Engineer: A tyrosine on one of the target's helices has several binder side chains gathered around it. The target is an RNA polymerase sigma factor from Paenibacillaceae, possibly just one domain, and the design is a 69-residue minibinder.

The target sequence is MGDRELFETYKEAVYHYCLYMLHSRADAEDVCQEVFVKALLADRSGIEYLKAWLMRIAANECHSLVRRRTNGQIKEKRAFWMNMPLRSPQSVEQAYEQLETSDEFEERLRLLKPKLRQALLLYYMADLSVAETAEALDVPIGTAKSRISRGLKALKKLADKEPAQPEKEGDVHASSY

The starting binder is MTEREKYRALYSLVLQFVRAKSVAELREIRSDARDLLAGIEGEPEPMPGPRFFTKVFIDIVSIAIAEMQ

The two are predicted to dock like this:
């Protein structure tokens, strides 16, 4: 596969993985470009599953950035807490008002521990096998399987919290005012 | 199906899952989720969306079935 074809074939998968791991469009664009630069410089001969190999590079680049940002964010958060005004309450109320939309599903995925979210994205979004997911994560197959299972269980707890009761009696006279 | 309709269908199955009390009910929910997935199969490769979350949900139901057996 040529370099242009590699980019065109996989750019969307890599970009969206990075976007979902980094929570920043600008960072996702930068990391995505760096992933493809590394892929172009690598010896790709003998690679049987290009998608899994490319997602490994993406996972490594996202992990490195998250580590750097987490260390800096920890230092900034400590200083920030000393002088920070209260955050806007609107974000909390908006989360409640949007529980039945795509935003609810996506927000719960974003709240997962990074290693669990990473495994779910590789397995379900990138359509990697458990073995390919393990290879992309550089972990034993048992670890990849455990992370997928734990990620599913964490999302199952989200499903258990869904509030709506379709048979609730909702017709009460407003008590005026 | 629009994207909104896909999410509403999935959400309905999630509500049934929360209320389910038997393996038989969970198997029906999983069957319905598989039908939903088949109906949206062949969609373009999107960002995480209804196809991704339906696949995740099917496996969540499978975990719940295994836990009750």
């Amino acid at each position: 596969m040529g370099d242009r074809e590699l980019f065109e074939t996989y750019k969307e998968a890599v970009y969206h993985y990075c976007l979902y791991m980094l929570h920043s469009r600008a960072d996702a664009e930068d990391v995505c470009q760096e992933v493809f630069v590394k892929a172009l410089l690598a010896d790709r001969s003998g690679i049987e599953y290009l998608k899994a190999w490319l997602m490994r590079i993406a996972a490594n680049e996202c992990h490195s950035l998250v580590r750097r940002r987490t260390n800096g964010q920890i230092k900034e958060k400590r200083a920030f807490w000393m002088n920070m005004p209260l955050r806007s309450p609107q974000s909390v109320e908006q989360a409640y008002e949007q529980l039945e939309t795509s935003d609810e599903f996506e927000e719960r995925l974003r709240l997962l521990k990074p290693k669990l979210r990473q495994a779910l994205l590789l397995y379900y979004m990138a359509d990697l096998s458990v073995a390919e997911t393990a290879e992309a994560l550089d972990v034993p197959i048992g670890t990849a399987k455990s992370r997928i299972s734990r990620g599913l269980k964490a999302l199952k707890k989200l499903a258990d919290k869904e509030p709506a009761q379709p048979e609730k009696e909702g017709d009460v006279h407003a008590s005026s005012y | 199906m629009t994207e909104r309709e896909k999410y509403r269908a999935l959400y309905s199955l999630v509500l049934q899952f929360v209320r389910a009390k038997s393996v038989a009910e969970l198997r029906e929910i999983r069957s319905d989720a598989r039908d939903l997935l088949a109906g949206i199969e062949g969609e373009p490769e999107p960002m995480p969306g209804p196809r991704f979350f339906t696949k995740v949900f099917i496996d969540i139901v499978s975990i719940a079935i295994a836990e009750m057996q």

How do they meet?

Analyst: The structures and outcomes here are all computed predictions, plausible but unconfirmed by measurement. That tyrosine is the target's Tyr124. The binder's third helix lies against it and nearby leucines, while the first helix covers the target's Phe105 and reaches toward its C-terminal loop.

Engineer: In the opening round, does changing the binder's isoleucine 63 to glutamate improve or spoil binding?

Analyst: It is predicted to spoil it badly. Ile63, on the third helix, rests against the target's Leu152 and Lys153, whereas the glutamate variant has no reliable placement. A nearby lysine apparently cannot compensate for putting charge against a leucine.

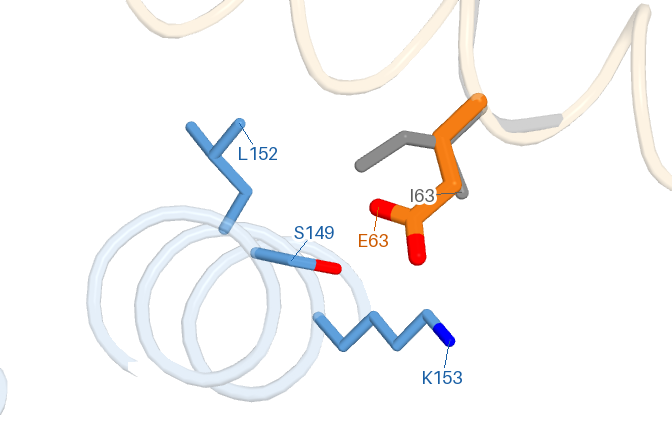
Isoleucine 63 to glutamate, overlaid on the earlier pose near Ser149, Leu152 and Lys153, with the old side chain gray, the new one orange and target residues blue. Only one of the repeated predictions is pictured each time, with dashes for its possible hydrogen bonds; the description keeps to bonds found in a majority of the models.

Engineer: Does lysine 55 to arginine undermine what the best design so far does well?

Analyst: No, it keeps pace in the predictions. Both side chains, on the third helix, lie against the target's Tyr124, hydrogen bond to its backbone and form a salt bridge with Asp127. The binder's Arg51 loses its own bridge to Asp127. With no net gain, lysine stays.

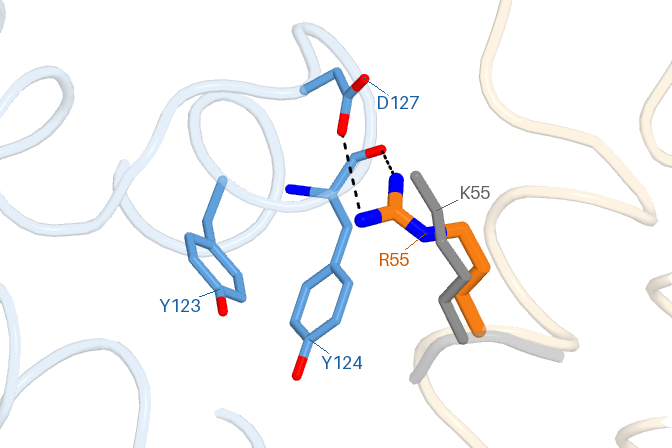
Lysine 55 to arginine beside the target's Tyr123, Tyr124 and Asp127.

Engineer: Is aspartate 59 to tyrosine better, worse or a tie?

Analyst: Far worse, as modelled. Asp59, one helical turn along, hydrogen bonds to the target's Tyr124 and touches Leu152. With tyrosine, the binding arrangement becomes uncertain. The ring is probably too large to preserve that close polar pairing.

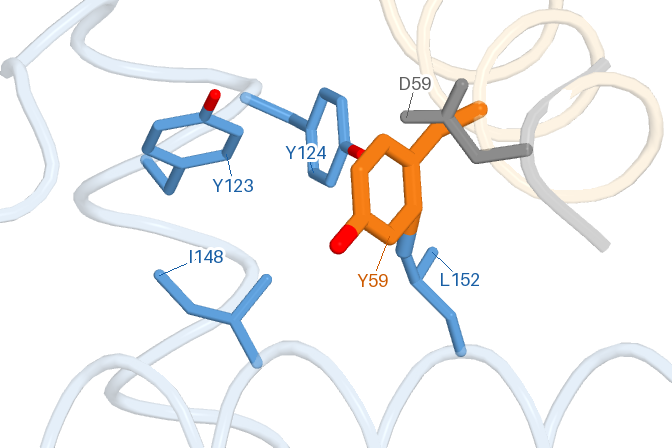
Aspartate 59 to tyrosine among the target's Tyr123, Tyr124, Ile148 and Leu152.

Engineer: Which way does valine 56 to serine push binding?

Analyst: Steeply downward, by prediction. Val56 sits against the target's Tyr124 from the same helix, and the serine variant finds no convincing fit. Serine is smaller and polar, so it likely leaves the aromatic ring poorly covered.

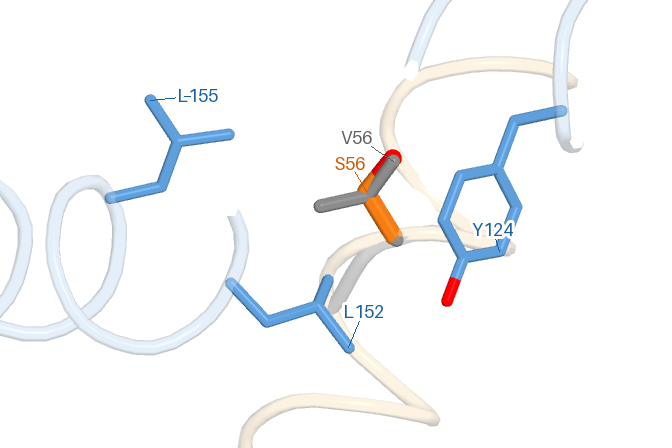
Valine 56 to serine, overlaid on the earlier pose near the target's Tyr124, Leu152 and Leu155.

Engineer: Would leucine 10 to tyrosine make a stronger or weaker candidate?

Analyst: Weaker, the prediction suggests. Leu10, on the binder's first helix, leans on the target's Phe105. The tyrosine variant cannot be placed with assurance. Aromatic rings can pair well, but this space may suit a smaller, more adaptable leucine.

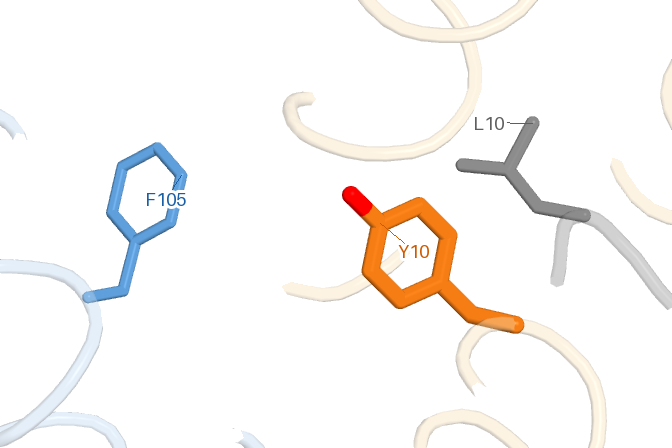
Leucine 10 to tyrosine next to the target's Phe105.

Engineer: Does aspartate 59 to tryptophan help or harm binding?

Analyst: It is expected to harm it severely. The aspartate's hydrogen bond to the target's Tyr124 again gives way to an unresolved arrangement. Both aromatic substitutions suggest a need for something compact, though neither separates the effect of size from that of charge.

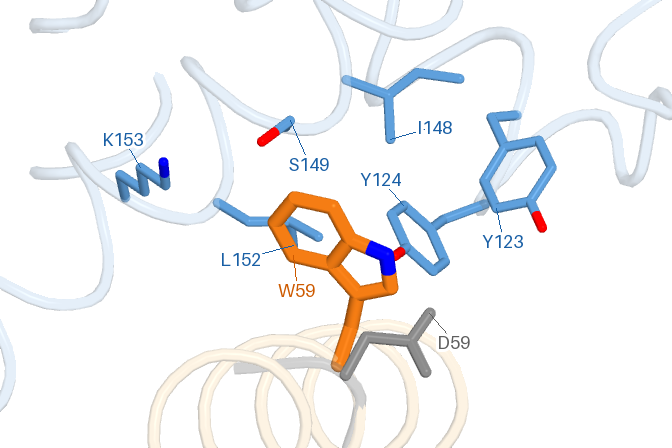
Aspartate 59 to tryptophan, overlaid on the earlier pose near the target's Tyr124, Ile148 and Leu152.

Engineer: Does arginine 19 to leucine undercut the best design so far?

Analyst: Yes, predicted binding falls. Arg19, on the first helix, touches Pro166 in the target's C-terminal region, while leucine makes no lasting contact. A greasy side chain may be poorly suited to this seemingly exposed spot.

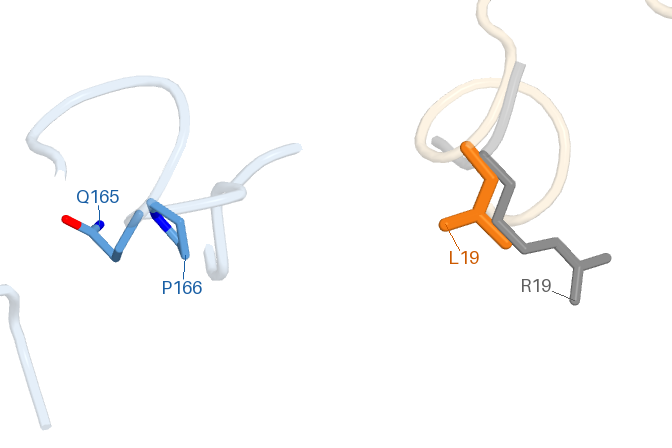
Arginine 19 to leucine near the target's Gln165 and Pro166.

Engineer: How would you label lysine 55 to glutamate: better, worse or tied?

Analyst: Much worse, computationally. Lys55 pairs with the target's Asp127 and the backbone of Tyr124, and the glutamate variant has no dependable position. Reversing the charge would turn attraction into repulsion. Since arginine is tolerated, positive charge looks important here.

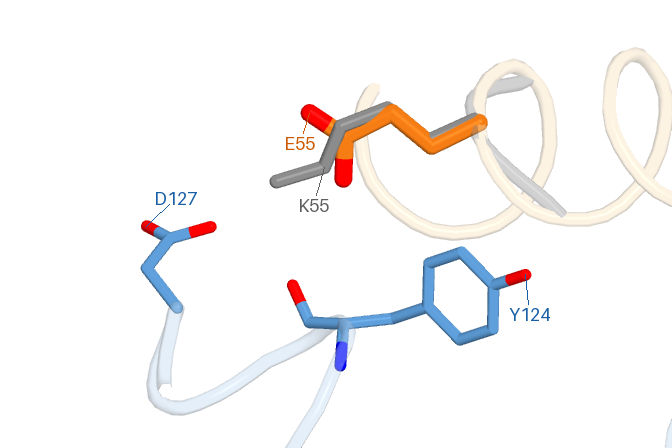
Lysine 55 to glutamate, overlaid on the earlier pose beside the target's Tyr124 and Asp127.

Engineer: Where does phenylalanine 52 to histidine take binding?

Analyst: Sharply down, as computed. Phe52, early in the third helix, nestles among the target's Leu109, Leu121, Tyr124 and Met125. With histidine, the complex is poorly defined. Its ring nitrogens need polar partners, which this oily pocket probably cannot supply.

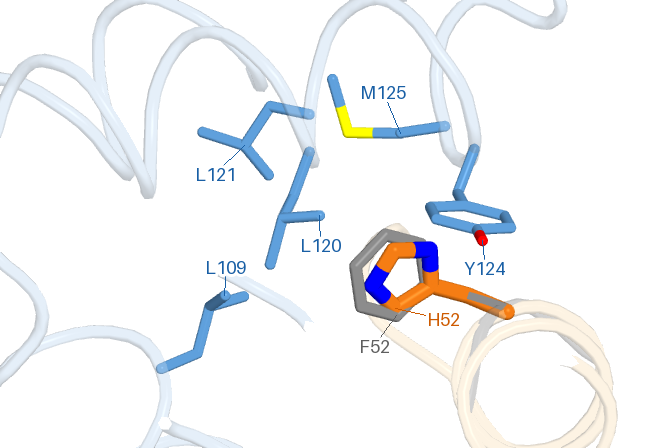
Phenylalanine 52 to histidine, overlaid on the earlier pose among the target's Leu109, Leu121, Tyr124 and Met125.

Engineer: Is the candidate stronger or weaker with phenylalanine 52 to methionine?

Analyst: Neither; it is predicted to be about equivalent. Methionine keeps the target's Tyr124 and Met125 but gives up Leu109 and Leu121, and the binder's Arg51 loses its bridge to Asp127. A sizeable nonpolar chain seems sufficient even without a ring. Phenylalanine is retained.

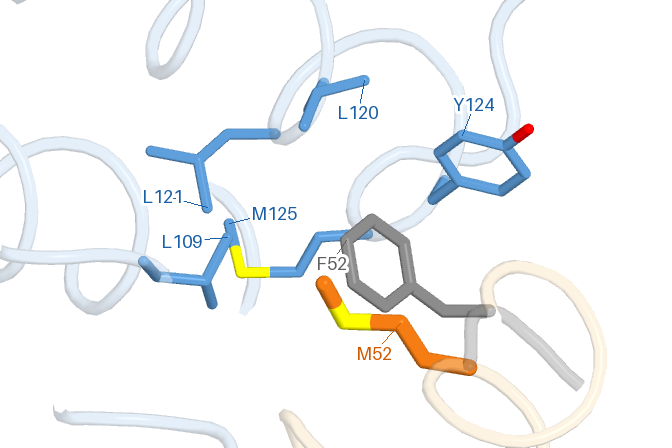
Phenylalanine 52 to methionine among the target's Leu109, Leu121, Tyr124 and Met125.

Engineer: Does phenylalanine 52 to alanine improve binding or spoil it?

Analyst: The prediction is that it spoils it heavily. The ring's snug fit is replaced by no trustworthy arrangement at all. Alanine is nonpolar but presumably leaves a cavity. Taken together, the substitutions here suggest that the pocket needs both bulk and hydrophobicity.

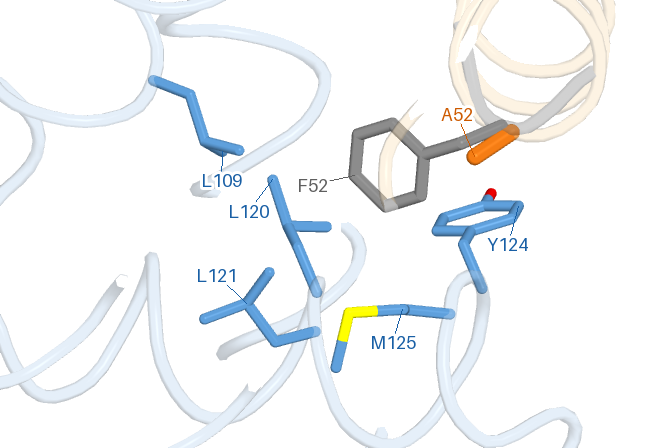
Phenylalanine 52 to alanine, overlaid on the earlier pose among the target's Leu109, Leu121, Tyr124 and Met125.

Engineer: Does glutamate 67 to tyrosine undermine the best design so far?

Analyst: Yes, greatly, according to the prediction. Glu67, near the end of the third helix, only grazes the target's Lys153 and Lys156, yet the tyrosine variant has no clear docking position. Losing attraction to those lysines may contribute, but such light contact hardly explains the drop.

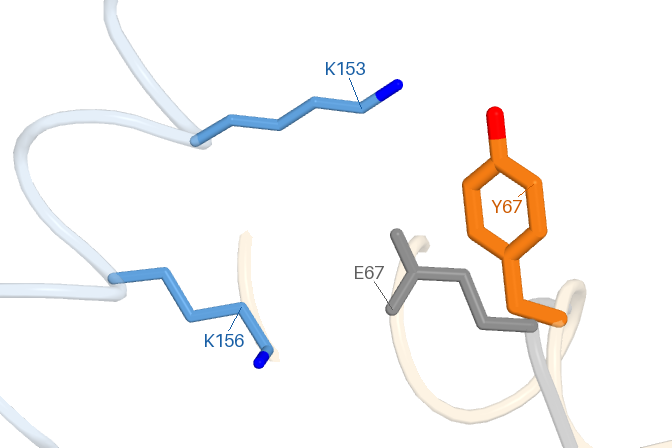
Glutamate 67 to tyrosine near the target's Lys153 and Lys156.

Engineer: Better, worse or a tie for arginine 19 to glutamine?

Analyst: A predicted tie, so arginine stays. Glutamine loses the contact with the target's Pro166, just as leucine does, so that loss alone cannot explain leucine's result. The position may simply prefer a polar residue.

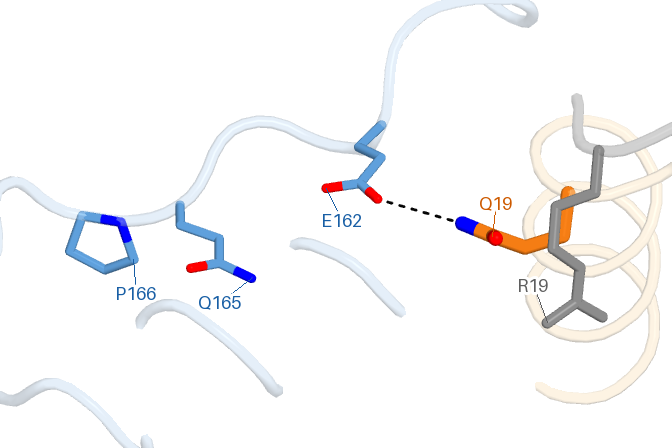
Arginine 19 to glutamine near the target's Glu162, Gln165 and Pro166.

Engineer: In which direction does valine 18 to arginine move binding?

Analyst: Upward, as modelled. Val18, on the first helix, just brushes the target's Ala159 and Asp160. Arginine hydrogen bonds to the backbone of Ala159 and Lys161 and lies along Lys161 and Glu162. Its reach and hydrogen bond donors seem to outweigh the like charge of the target's nearby Arg108. The best design so far now carries Arg18.

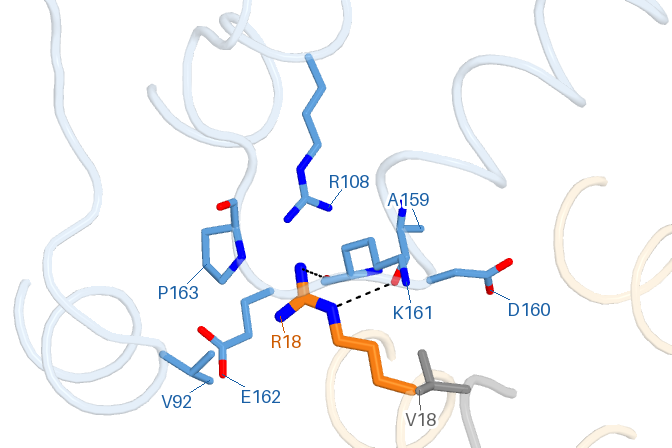
Valine 18 to arginine near the target's Arg108, Ala159, Asp160, Lys161 and Glu162.

Engineer: On that design, does isoleucine 63 to valine give a stronger or weaker candidate?

Analyst: Weaker, in predicted binding. Here Ile63 rests on the target's Leu152, while valine touches Lys153 instead. Along with the glutamate result, this suggests that the position needs a nonpolar chain long enough to reach the leucine.

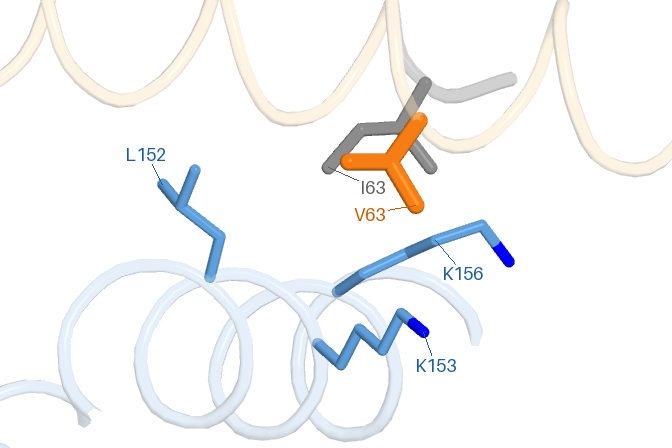
Isoleucine 63 to valine beside the target's Leu152, Lys153 and Lys156.

Engineer: Does arginine 18 to serine help or hurt?

Analyst: It is expected to hurt. Serine loses the hydrogen bonds to the target's backbone and only skims Glu162, probably because it is too short. The binder's Tyr11 picks up the target's Pro163, and its Ile60 picks up Leu152, without making up the difference.

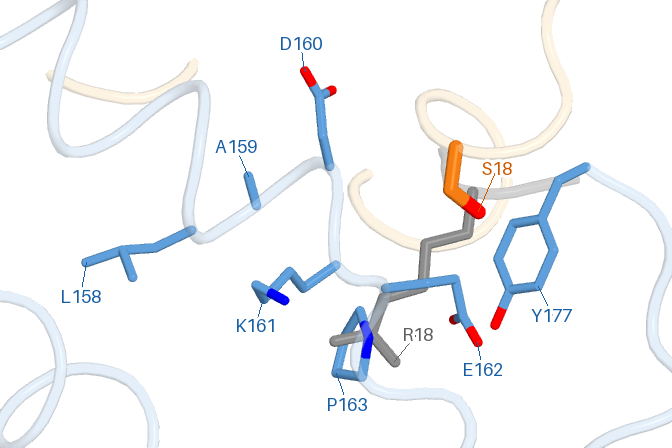
Arginine 18 to serine near the target's Ala159, Lys161, Glu162 and Pro163.

Engineer: Does arginine 18 to aspartate erode what the best design so far does well?

Analyst: Yes, the predicted loss is large. Aspartate forfeits the backbone hydrogen bonds and sits near the target's Asp160, likely adding repulsion. Elsewhere, the binder's Val56 and Ile60 gain contact with the target's Leu152, while its Phe53 loses Glu106. Arg18 stays.

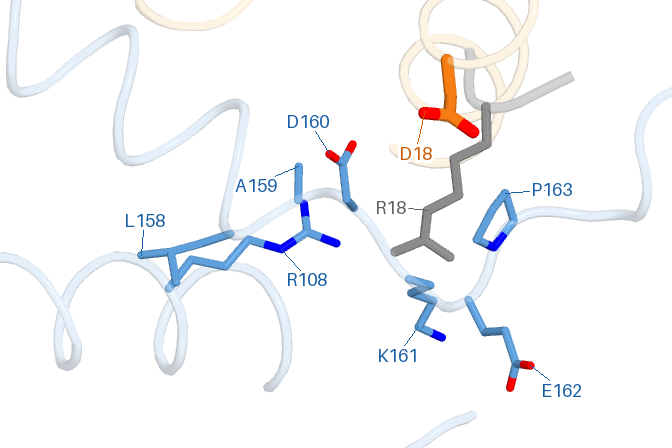
Arginine 18 to aspartate near the target's Arg108, Asp160, Lys161 and Glu162.

Engineer: Is phenylalanine 53 to tryptophan better, worse or level?

Analyst: Far better, by prediction. Phe53, on the third helix, meets the target's Phe105, Glu106 and Leu109. Tryptophan keeps Phe105 and Leu109 and trades Glu106 for Leu155, so the larger ring probably fills this hydrophobic space more fully. The binder's Pro46 also gains the target's Glu12 and its Ile60 gains Leu152, while its Val14 leaves Phe105. This substitution is kept.

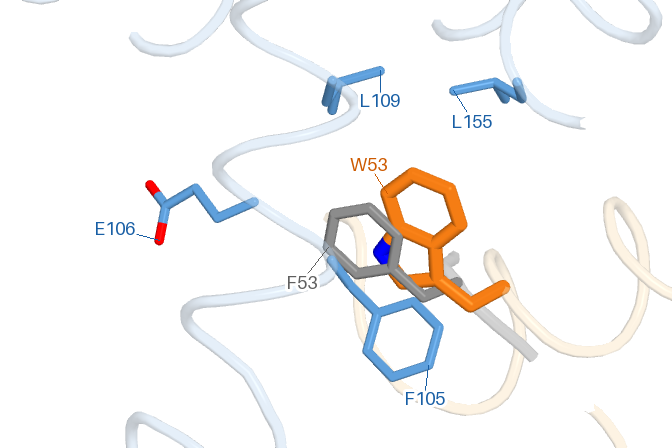
Phenylalanine 53 to tryptophan among the target's Phe105, Glu106, Leu109 and Leu155.

Engineer: Which design comes out best overall?

Analyst: The one combining valine 18 to arginine with phenylalanine 53 to tryptophan. It is predicted to bind far better than the start, with a confidently modelled interface in which Arg18 also forms a salt bridge with the target's Glu162, and Glu67 forms one with Lys156.

Its sequence is MTEREKYRALYSLVLQFRRAKSVAELREIRSDARDLLAGIEGEPEPMPGPRFWTKVFIDIVSIAIAEMQ

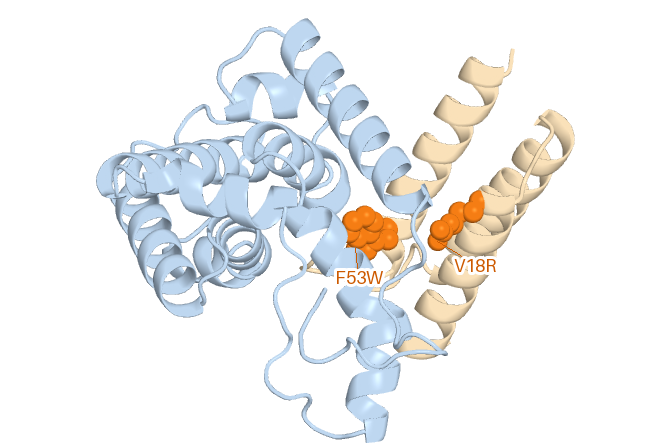
The final complex, with the target pale blue, the binder pale orange and the side chains that differ from the start as orange spheres.

Engineer: So what does this target want from a binder?

Analyst: The predictions favor a well-filled hydrophobic core, supplied mainly by the binder's third helix. That means phenylalanine or methionine at 52 for the pocket by the target's Tyr124 and Met125, and tryptophan at 53 against Phe105, Leu109 and Leu155. Valine at 56, isoleucine at 63 and the first helix's leucine at 10 complete the nonpolar face.

Around that core, they favor lysine or arginine at 55 for the target's Asp127, aspartate at 59 for Tyr124, glutamate at 67 near Lys156, and arginine at 18 to reach the backbone of Ala159 and Lys161. Position 19 accepts arginine or glutamine.

They argue against small or polar replacements at 52, 56 and 63, acids at 18 and 55, leucine at 19, and bulky aromatics at 10, 59 and 67.